A phenylalanine sits on a helix of the target, the IIA component of a PTS family cellobiose porter, at one end of a strip rich in alanine and serine. The binder, a 124-residue nanobody (VHH), starts out with its CDR2 loop against that ring and its CDR3 loop lying along the strip.

Target sequence: MEGIESVAFQIIASVGSARSYYIEAIQAAKQGQIKRAKEMVAEGEKEFIQGHHAHAGLIQKEAANESVHLNLILMHAEDQLMSAEGFKIVAEEFIDAYERFEKLESRLS

Starting nanobody: DVQLVESGGGLVQPGGSLRLSCAASGFTFSDYIMSWFRQAPGKEREFIGAISTSGDSTYYAVSEKGRFTISRDNSKNTLYLQMNSLRPEDTAVYYCAAAQSLRFGTRPSGFDYWGQGTLVTVSS

Nothing here is measured: the structures are computed, and the effect of each replacement is inferred from how a model rates the interface. Each variant is made from, and compared with, the best design so far, called the reference. Numbering runs sequentially along each chain, with no antibody scheme, and all replacements are in the binder.

The first replacement is F104Y, in CDR3, where Phe104 uses its backbone to hydrogen-bond to the target's Ser20. The variant scores level with the starting design, which remains the reference. Tyrosine keeps the same bond, and its extra hydroxyl seems to add nothing.

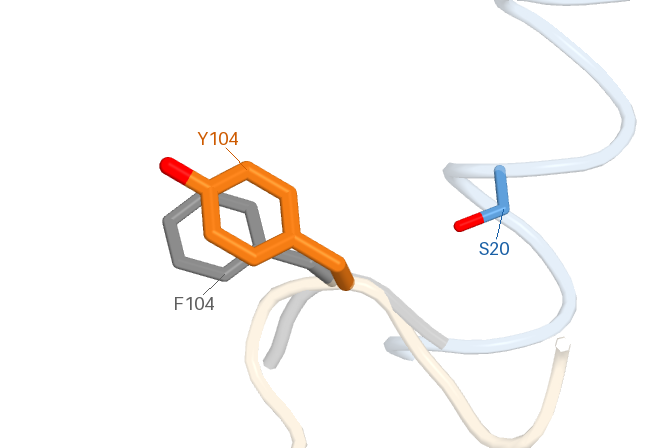
F104Y beside the target's Ser20, with the old side chain in gray, the new one in orange and target residues in blue. In every panel, a dashed line is a polar contact in that particular model; the text goes by what most predictions agree on, which may be fewer bonds.

F104N exchanges the same ring for a small amide. Predicted binding is again about unchanged. Asn104 only grazes the target's Gly16, Ser17, Arg19 and Ser20, while the backbones of the binder's Leu102 and Arg103 gain hydrogen bonds to the target's Gln80. These may offset the lost bond to Ser20.

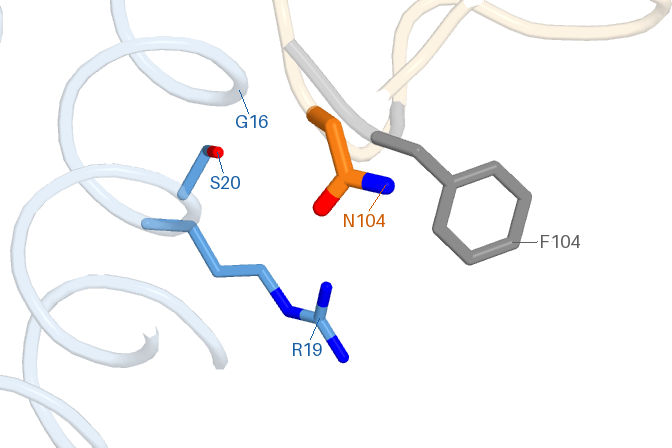
F104N with the target's Gly16, Arg19 and Ser20.

S57W and T106K come together. In CDR2, Ser57 rests against the target's Ser6 and Phe9; in CDR3, Thr106 hydrogen-bonds to the target's Ser17. This is a far poorer predicted binder, and it cannot be placed reliably on the target. The tryptophan's bulk or the lysine's length and charge could be responsible.

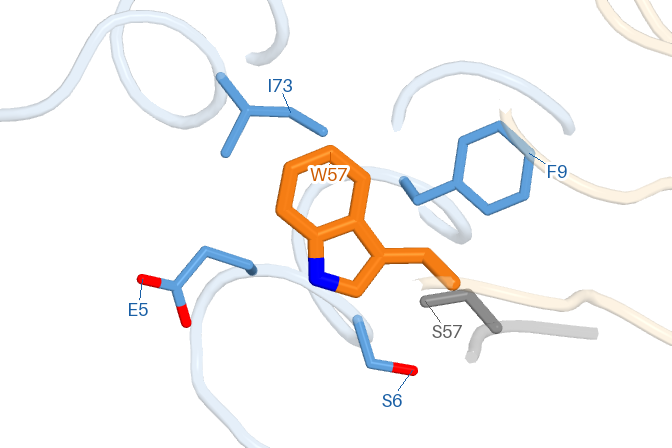
S57W with the target's Glu5, Ser6, Phe9 and Ile73.

S52F enlarges another CDR2 serine that touches the target's Phe9. It scores below the reference. The modelled pose is too uncertain to read contacts from, though a ring may be hard to accommodate where a serine fits.

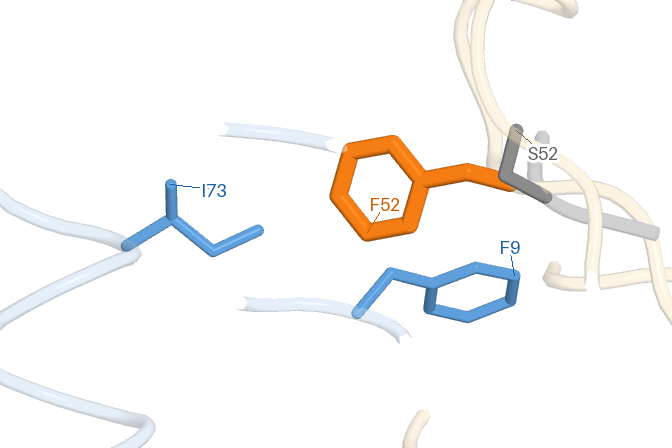
S52F near the target's Phe9 and Ile73.

T106V swaps a hydroxyl for a methyl on the threonine that bonds to the target's Ser17. The result is a better predicted binder and becomes the reference. Val106 holds Ser17 through its backbone, and the binder's Ala50, Phe104 and Arg107 gain packing against the target's Phe9, Ser20 and Ser17, respectively. Meanwhile Phe104 loses its backbone bond, and the binder's Tyr59 lets go of the target's Ser14 and Glu47. A nonpolar side chain of threonine's shape may let the loop settle more snugly against the helix.

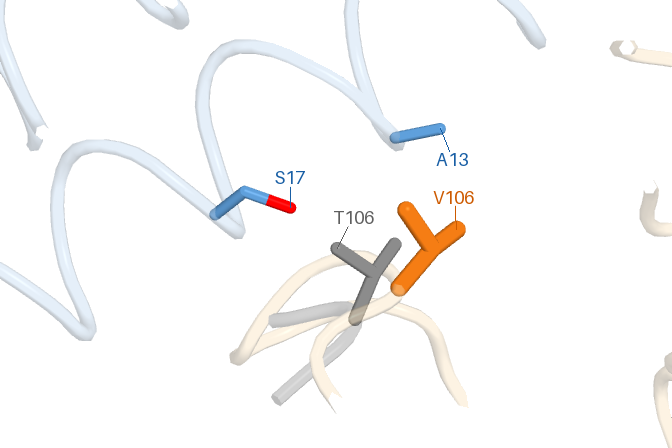
T106V with the target's Ala13 and Ser17.

L102F puts a ring in place of the CDR3 leucine that lies against the target's Phe9 and Ala13. It scores below the new reference. Phe102 keeps both contacts and also reaches the target's Ile12, so touching more is not enough; a flat, rigid ring may fit this patch less well.

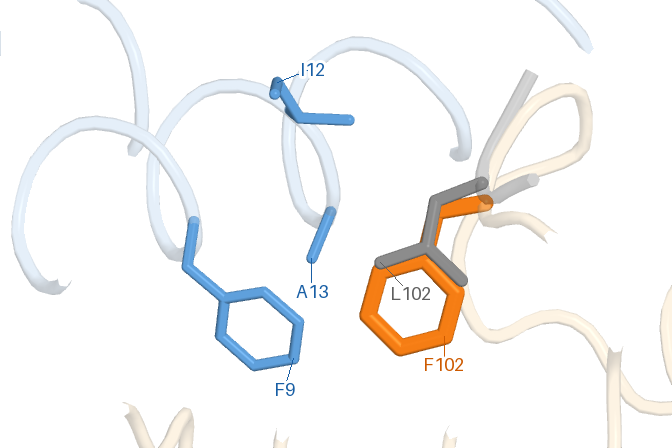
L102F against the target's Phe9, Ile12 and Ala13.

L102I changes that leucine again, now alongside R107K. In CDR3, Arg107 lies against the target's Ser17 and Tyr21, hydrogen-bonds to Ser20 and forms a salt bridge with Glu24. The pair scores far below the reference. Ile102 keeps leucine's partners, while Lys107 retains Tyr21 and the salt bridge but loses both serines. The binder's Phe104 also loses its packing, and new CDR2 contacts do not make up the difference. Isoleucine's shape, the loss of arginine's broad hydrogen-bonding tip, or both could be at fault.

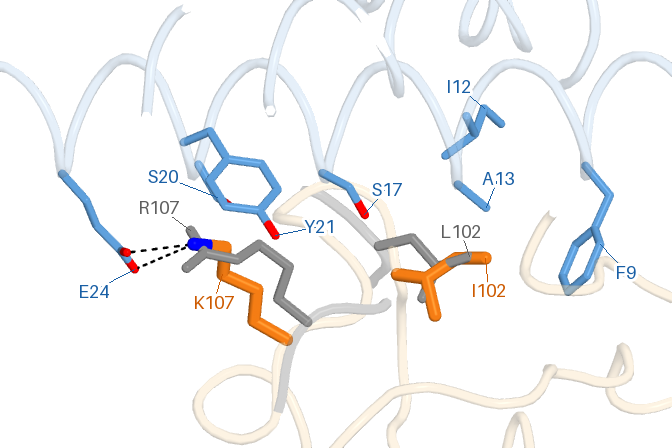
L102I and R107K along the target's helix, including Phe9, Ala13, Tyr21 and Glu24.

S109R lengthens a CDR3 serine that only skims the target's Ser20 and Glu24. The prediction hardly moves, and the reference stays. Arg109 remains at the margin and forms no salt bridge with Glu24, while neighboring contacts reshuffle. An opposite charge nearby seems to offer little unless the two groups pair up.

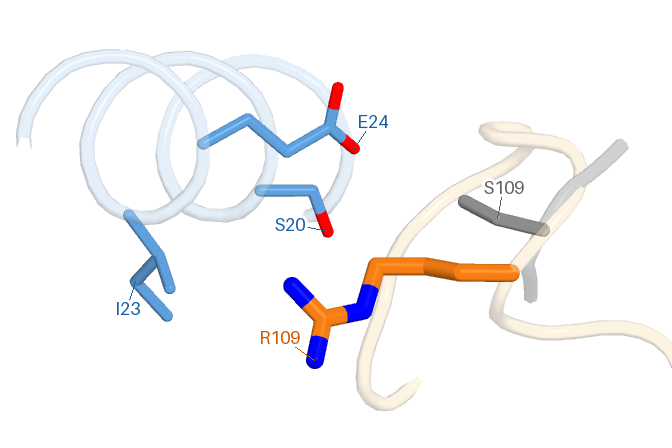
S109R near the target's Ser20, Ile23 and Glu24.

R103F replaces a CDR3 arginine whose backbone hydrogen-bonds to the target's Arg19. This variant scores above the reference and takes its place. Phe103 keeps the bond and lays its ring against the target's Arg19 and Phe87. The likely benefit is twofold: a positive charge is removed from beside another, and a nonpolar surface is covered. Elsewhere, the binder's Tyr59 and Gly105 gain hydrogen bonds to the target's Ser14 and Gly16, and Leu102 reaches the target's Ile12, although Ile33 in CDR1 leaves Phe9.

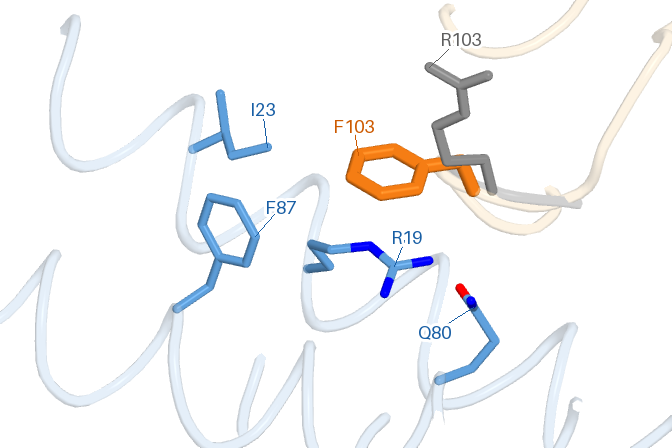
R103F with the target's Arg19, Ile23, Gln80 and Phe87.

S57L is combined with F104Y. At this stage Ser57 touches the target's Phe9, and Phe104 rests on its Ser20. Together they make a better predicted binder, so both join T106V and R103F in the reference. Leu57 spans the target's Glu5 and Phe9, Tyr104 stays on Ser20, and the binder's Ala50 loses touch with Phe9. Since F104Y was neutral earlier, leucine's larger nonpolar surface is the likelier cause, but neither replacement is tested alone in this background.

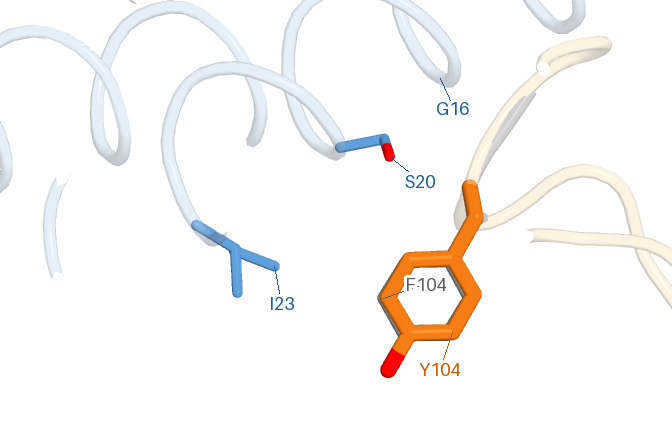
F104Y with the target's Gly16, Ser20 and Ile23.

L102I now appears by itself, at a leucine that contacts the target's Phe9, Ile12 and Ala13. Predicted binding is far poorer. Ile102 touches the same residues, but the adjacent Phe103 comes off the target's Phe87. Isoleucine branches closer to the backbone than leucine, which may distort this stretch of loop. It could also account for the earlier drop with R107K, leaving the lysine's own effect unknown.

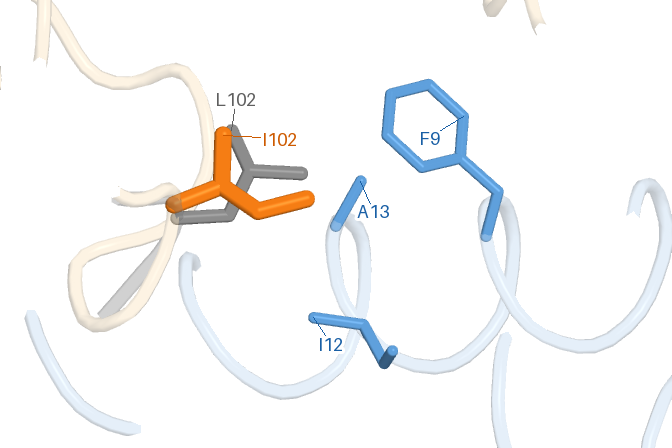
L102I against the target's Phe9, Ile12 and Ala13.

Y59P alters the CDR2 tyrosine that covers the target's Phe9, Gln10 and Ala13 and hydrogen-bonds to Ser14. The variant falls far below the reference. Proline keeps only the Phe9 contact. It lacks tyrosine's reach and hydroxyl, and may also strain the local backbone.

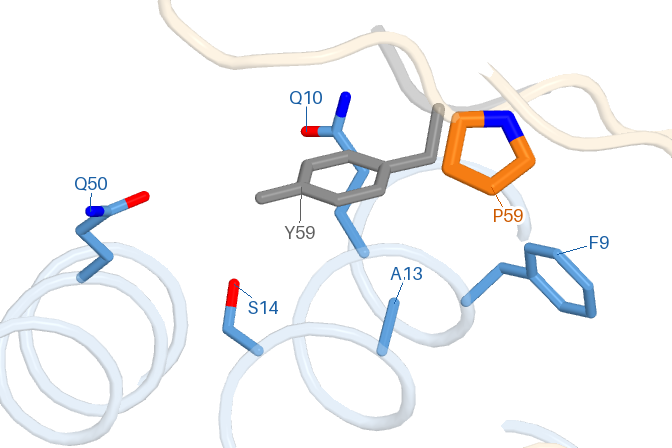
Y59P with the target's Phe9, Gln10, Ala13, Ser14 and Gln50.

G105Y adds a side chain where CDR3 meets the target's Gly16 in a backbone-to-backbone hydrogen bond. It gives a much poorer predicted binder, with no dependable pose. Two glycines let the chains approach very closely, which probably leaves no room for a ring.

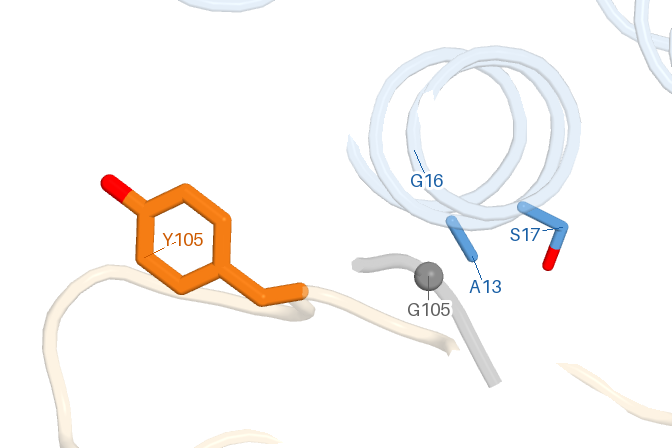
G105Y laid onto the earlier design's pose, with the target's Ala13, Gly16 and Ser17.

S52Y returns to the CDR2 serine beside the target's Phe9. It scores below the reference. Tyr52 keeps Phe9 and adds the target's Ile73, so the contacts do not explain the loss. Taken with S52F, it suggests that large rings suit this position poorly.

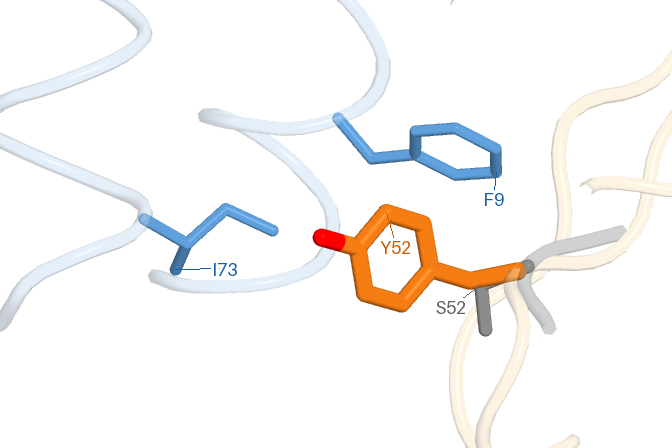
S52Y with the target's Phe9 and Ile73.

F103Y adds a hydroxyl to the ring lying on the target's Arg19 and Phe87. The two designs score about alike, and Phe103 is kept. Tyr103 preserves the backbone bond and packing with Arg19 but not the Phe87 contact, which suggests that an uncharged ring beside Arg19 matters more than reaching Phe87.

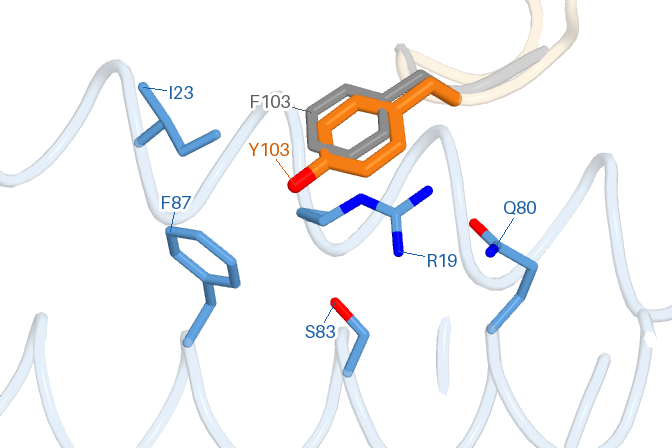
F103Y among the target's Arg19, Ile23, Gln80, Ser83 and Phe87.

S52Y is next paired with T58V, also in CDR2. Ser52 sits against the target's Phe9, while Thr58 only brushes Ser6 and Phe9. The combination is a poorer predicted binder. Tyr52 still touches Phe9, and Val58 is as peripheral as the threonine was. The result resembles S52Y alone, so the valine appears to offer no rescue.

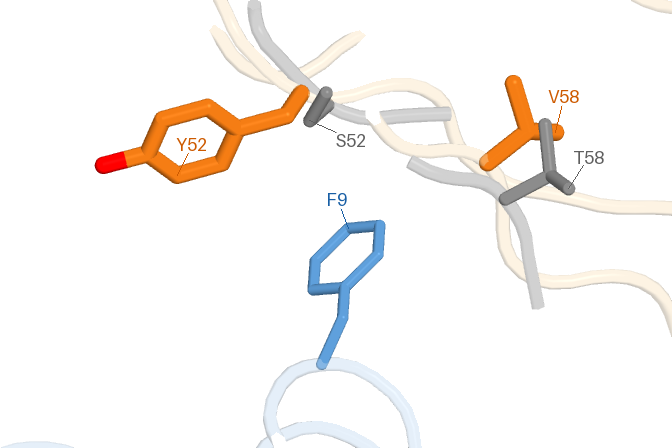
S52Y and T58V beside the target's Phe9.

L57Y puts an aromatic side chain where leucine meets the target's Glu5 and Phe9. It scores on a par with the reference, which keeps its leucine. Tyr57 holds those contacts and extends to the target's Ser6 and Ile73. There seems to be room for a ring here, but no further reward for it.

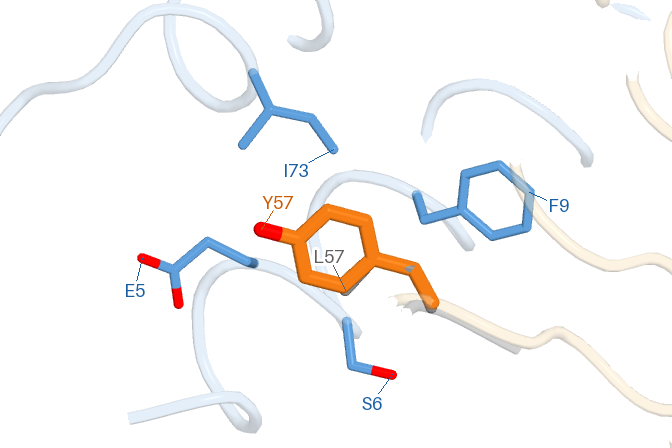
L57Y with the target's Glu5, Ser6, Phe9 and Ile73.

L102V shortens the leucine nestled among the target's Phe9, Ile12 and Ala13. This variant scores far below the reference and has no trustworthy pose. Valine shares isoleucine's early branch and has less reach, reinforcing the idea that this patch selects for shape as well as hydrophobicity.

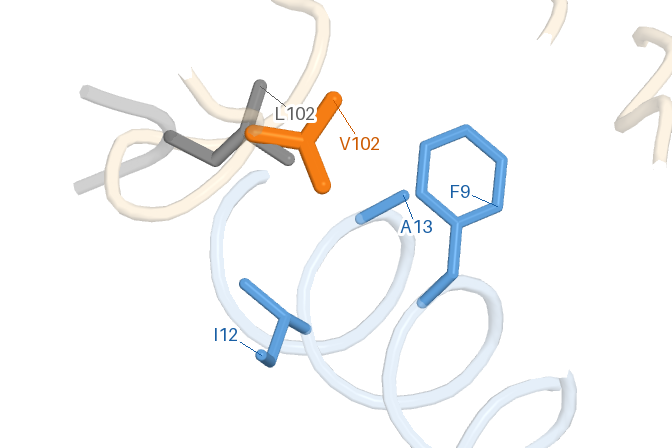
L102V with the target's Phe9, Ile12 and Ala13.

F103Q and R107W change both the ring on the target's Arg19 and Phe87 and the arginine that engages its Ser17, Ser20, Tyr21 and Glu24. The outcome is a far poorer predicted binder, in a shifted pose. Gln103 finds no lasting contact, and Trp107 touches the two serines but cannot form the salt bridge. The binder's Tyr104 also leaves Ser20, and its Ser109 loses a hydrogen bond to Glu24. Lost packing and lost charge pairing may both contribute, and their shares cannot be separated.

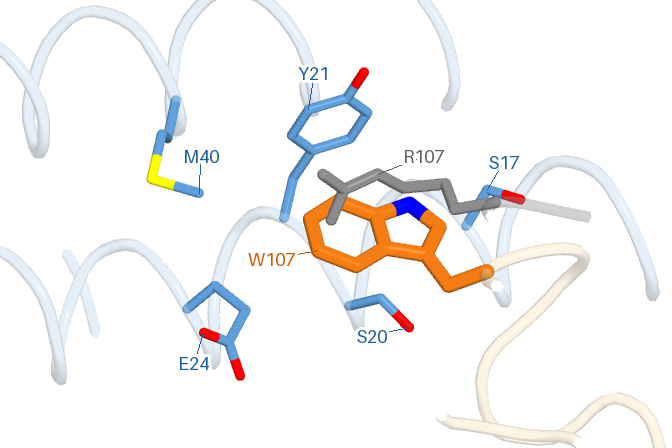
R107W with the target's Ser17, Ser20, Tyr21, Glu24 and Met40.

The best design overall carries S57L, R103F, F104Y and T106V. It is a far better predicted binder than the starting nanobody, and its interface is modelled with confidence.

Final nanobody: DVQLVESGGGLVQPGGSLRLSCAASGFTFSDYIMSWFRQAPGKEREFIGAISTSGDLTYYAVSEKGRFTISRDNSKNTLYLQMNSLRPEDTAVYYCAAAQSLFYGVRPSGFDYWGQGTLVTVSS

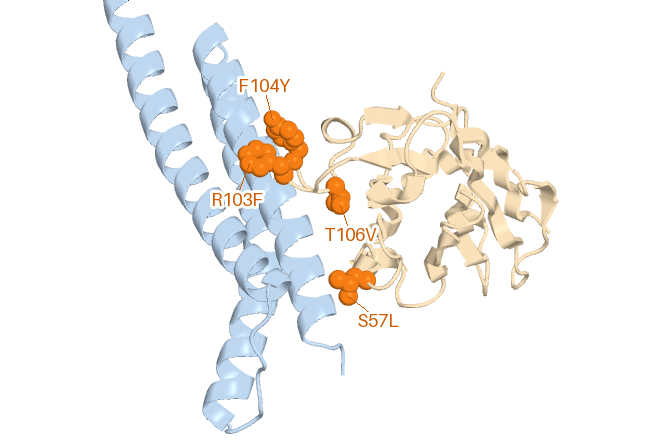
The whole final complex, with the target in pale blue, the binder in pale orange and the side chains that differ from the start as orange spheres.

The predictions favor a binder that surrounds the target's Phe9 with well-fitted side chains: a small serine at 52, leucine or tyrosine at 57, tyrosine at 59 to reach along the helix to Ser14, and specifically leucine at 102. Across the middle of the site, they favor glycine at 105 and valine at 106, whose backbones bond to the target's Gly16 and Ser17. Farther along, they favor an uncharged aromatic at 103 beside the target's Arg19, and designs that keep arginine at 107 opposite its Glu24, although that arginine is never replaced alone. Binder positions 104 and 109 tolerate the replacements tried.

The predictions argue against large rings at 52 or 105, proline at 59, isoleucine, valine or phenylalanine at 102, and a positive charge next to the target's Arg19. Throughout, they appear to reward the fit of a side chain more than the number of target residues it touches.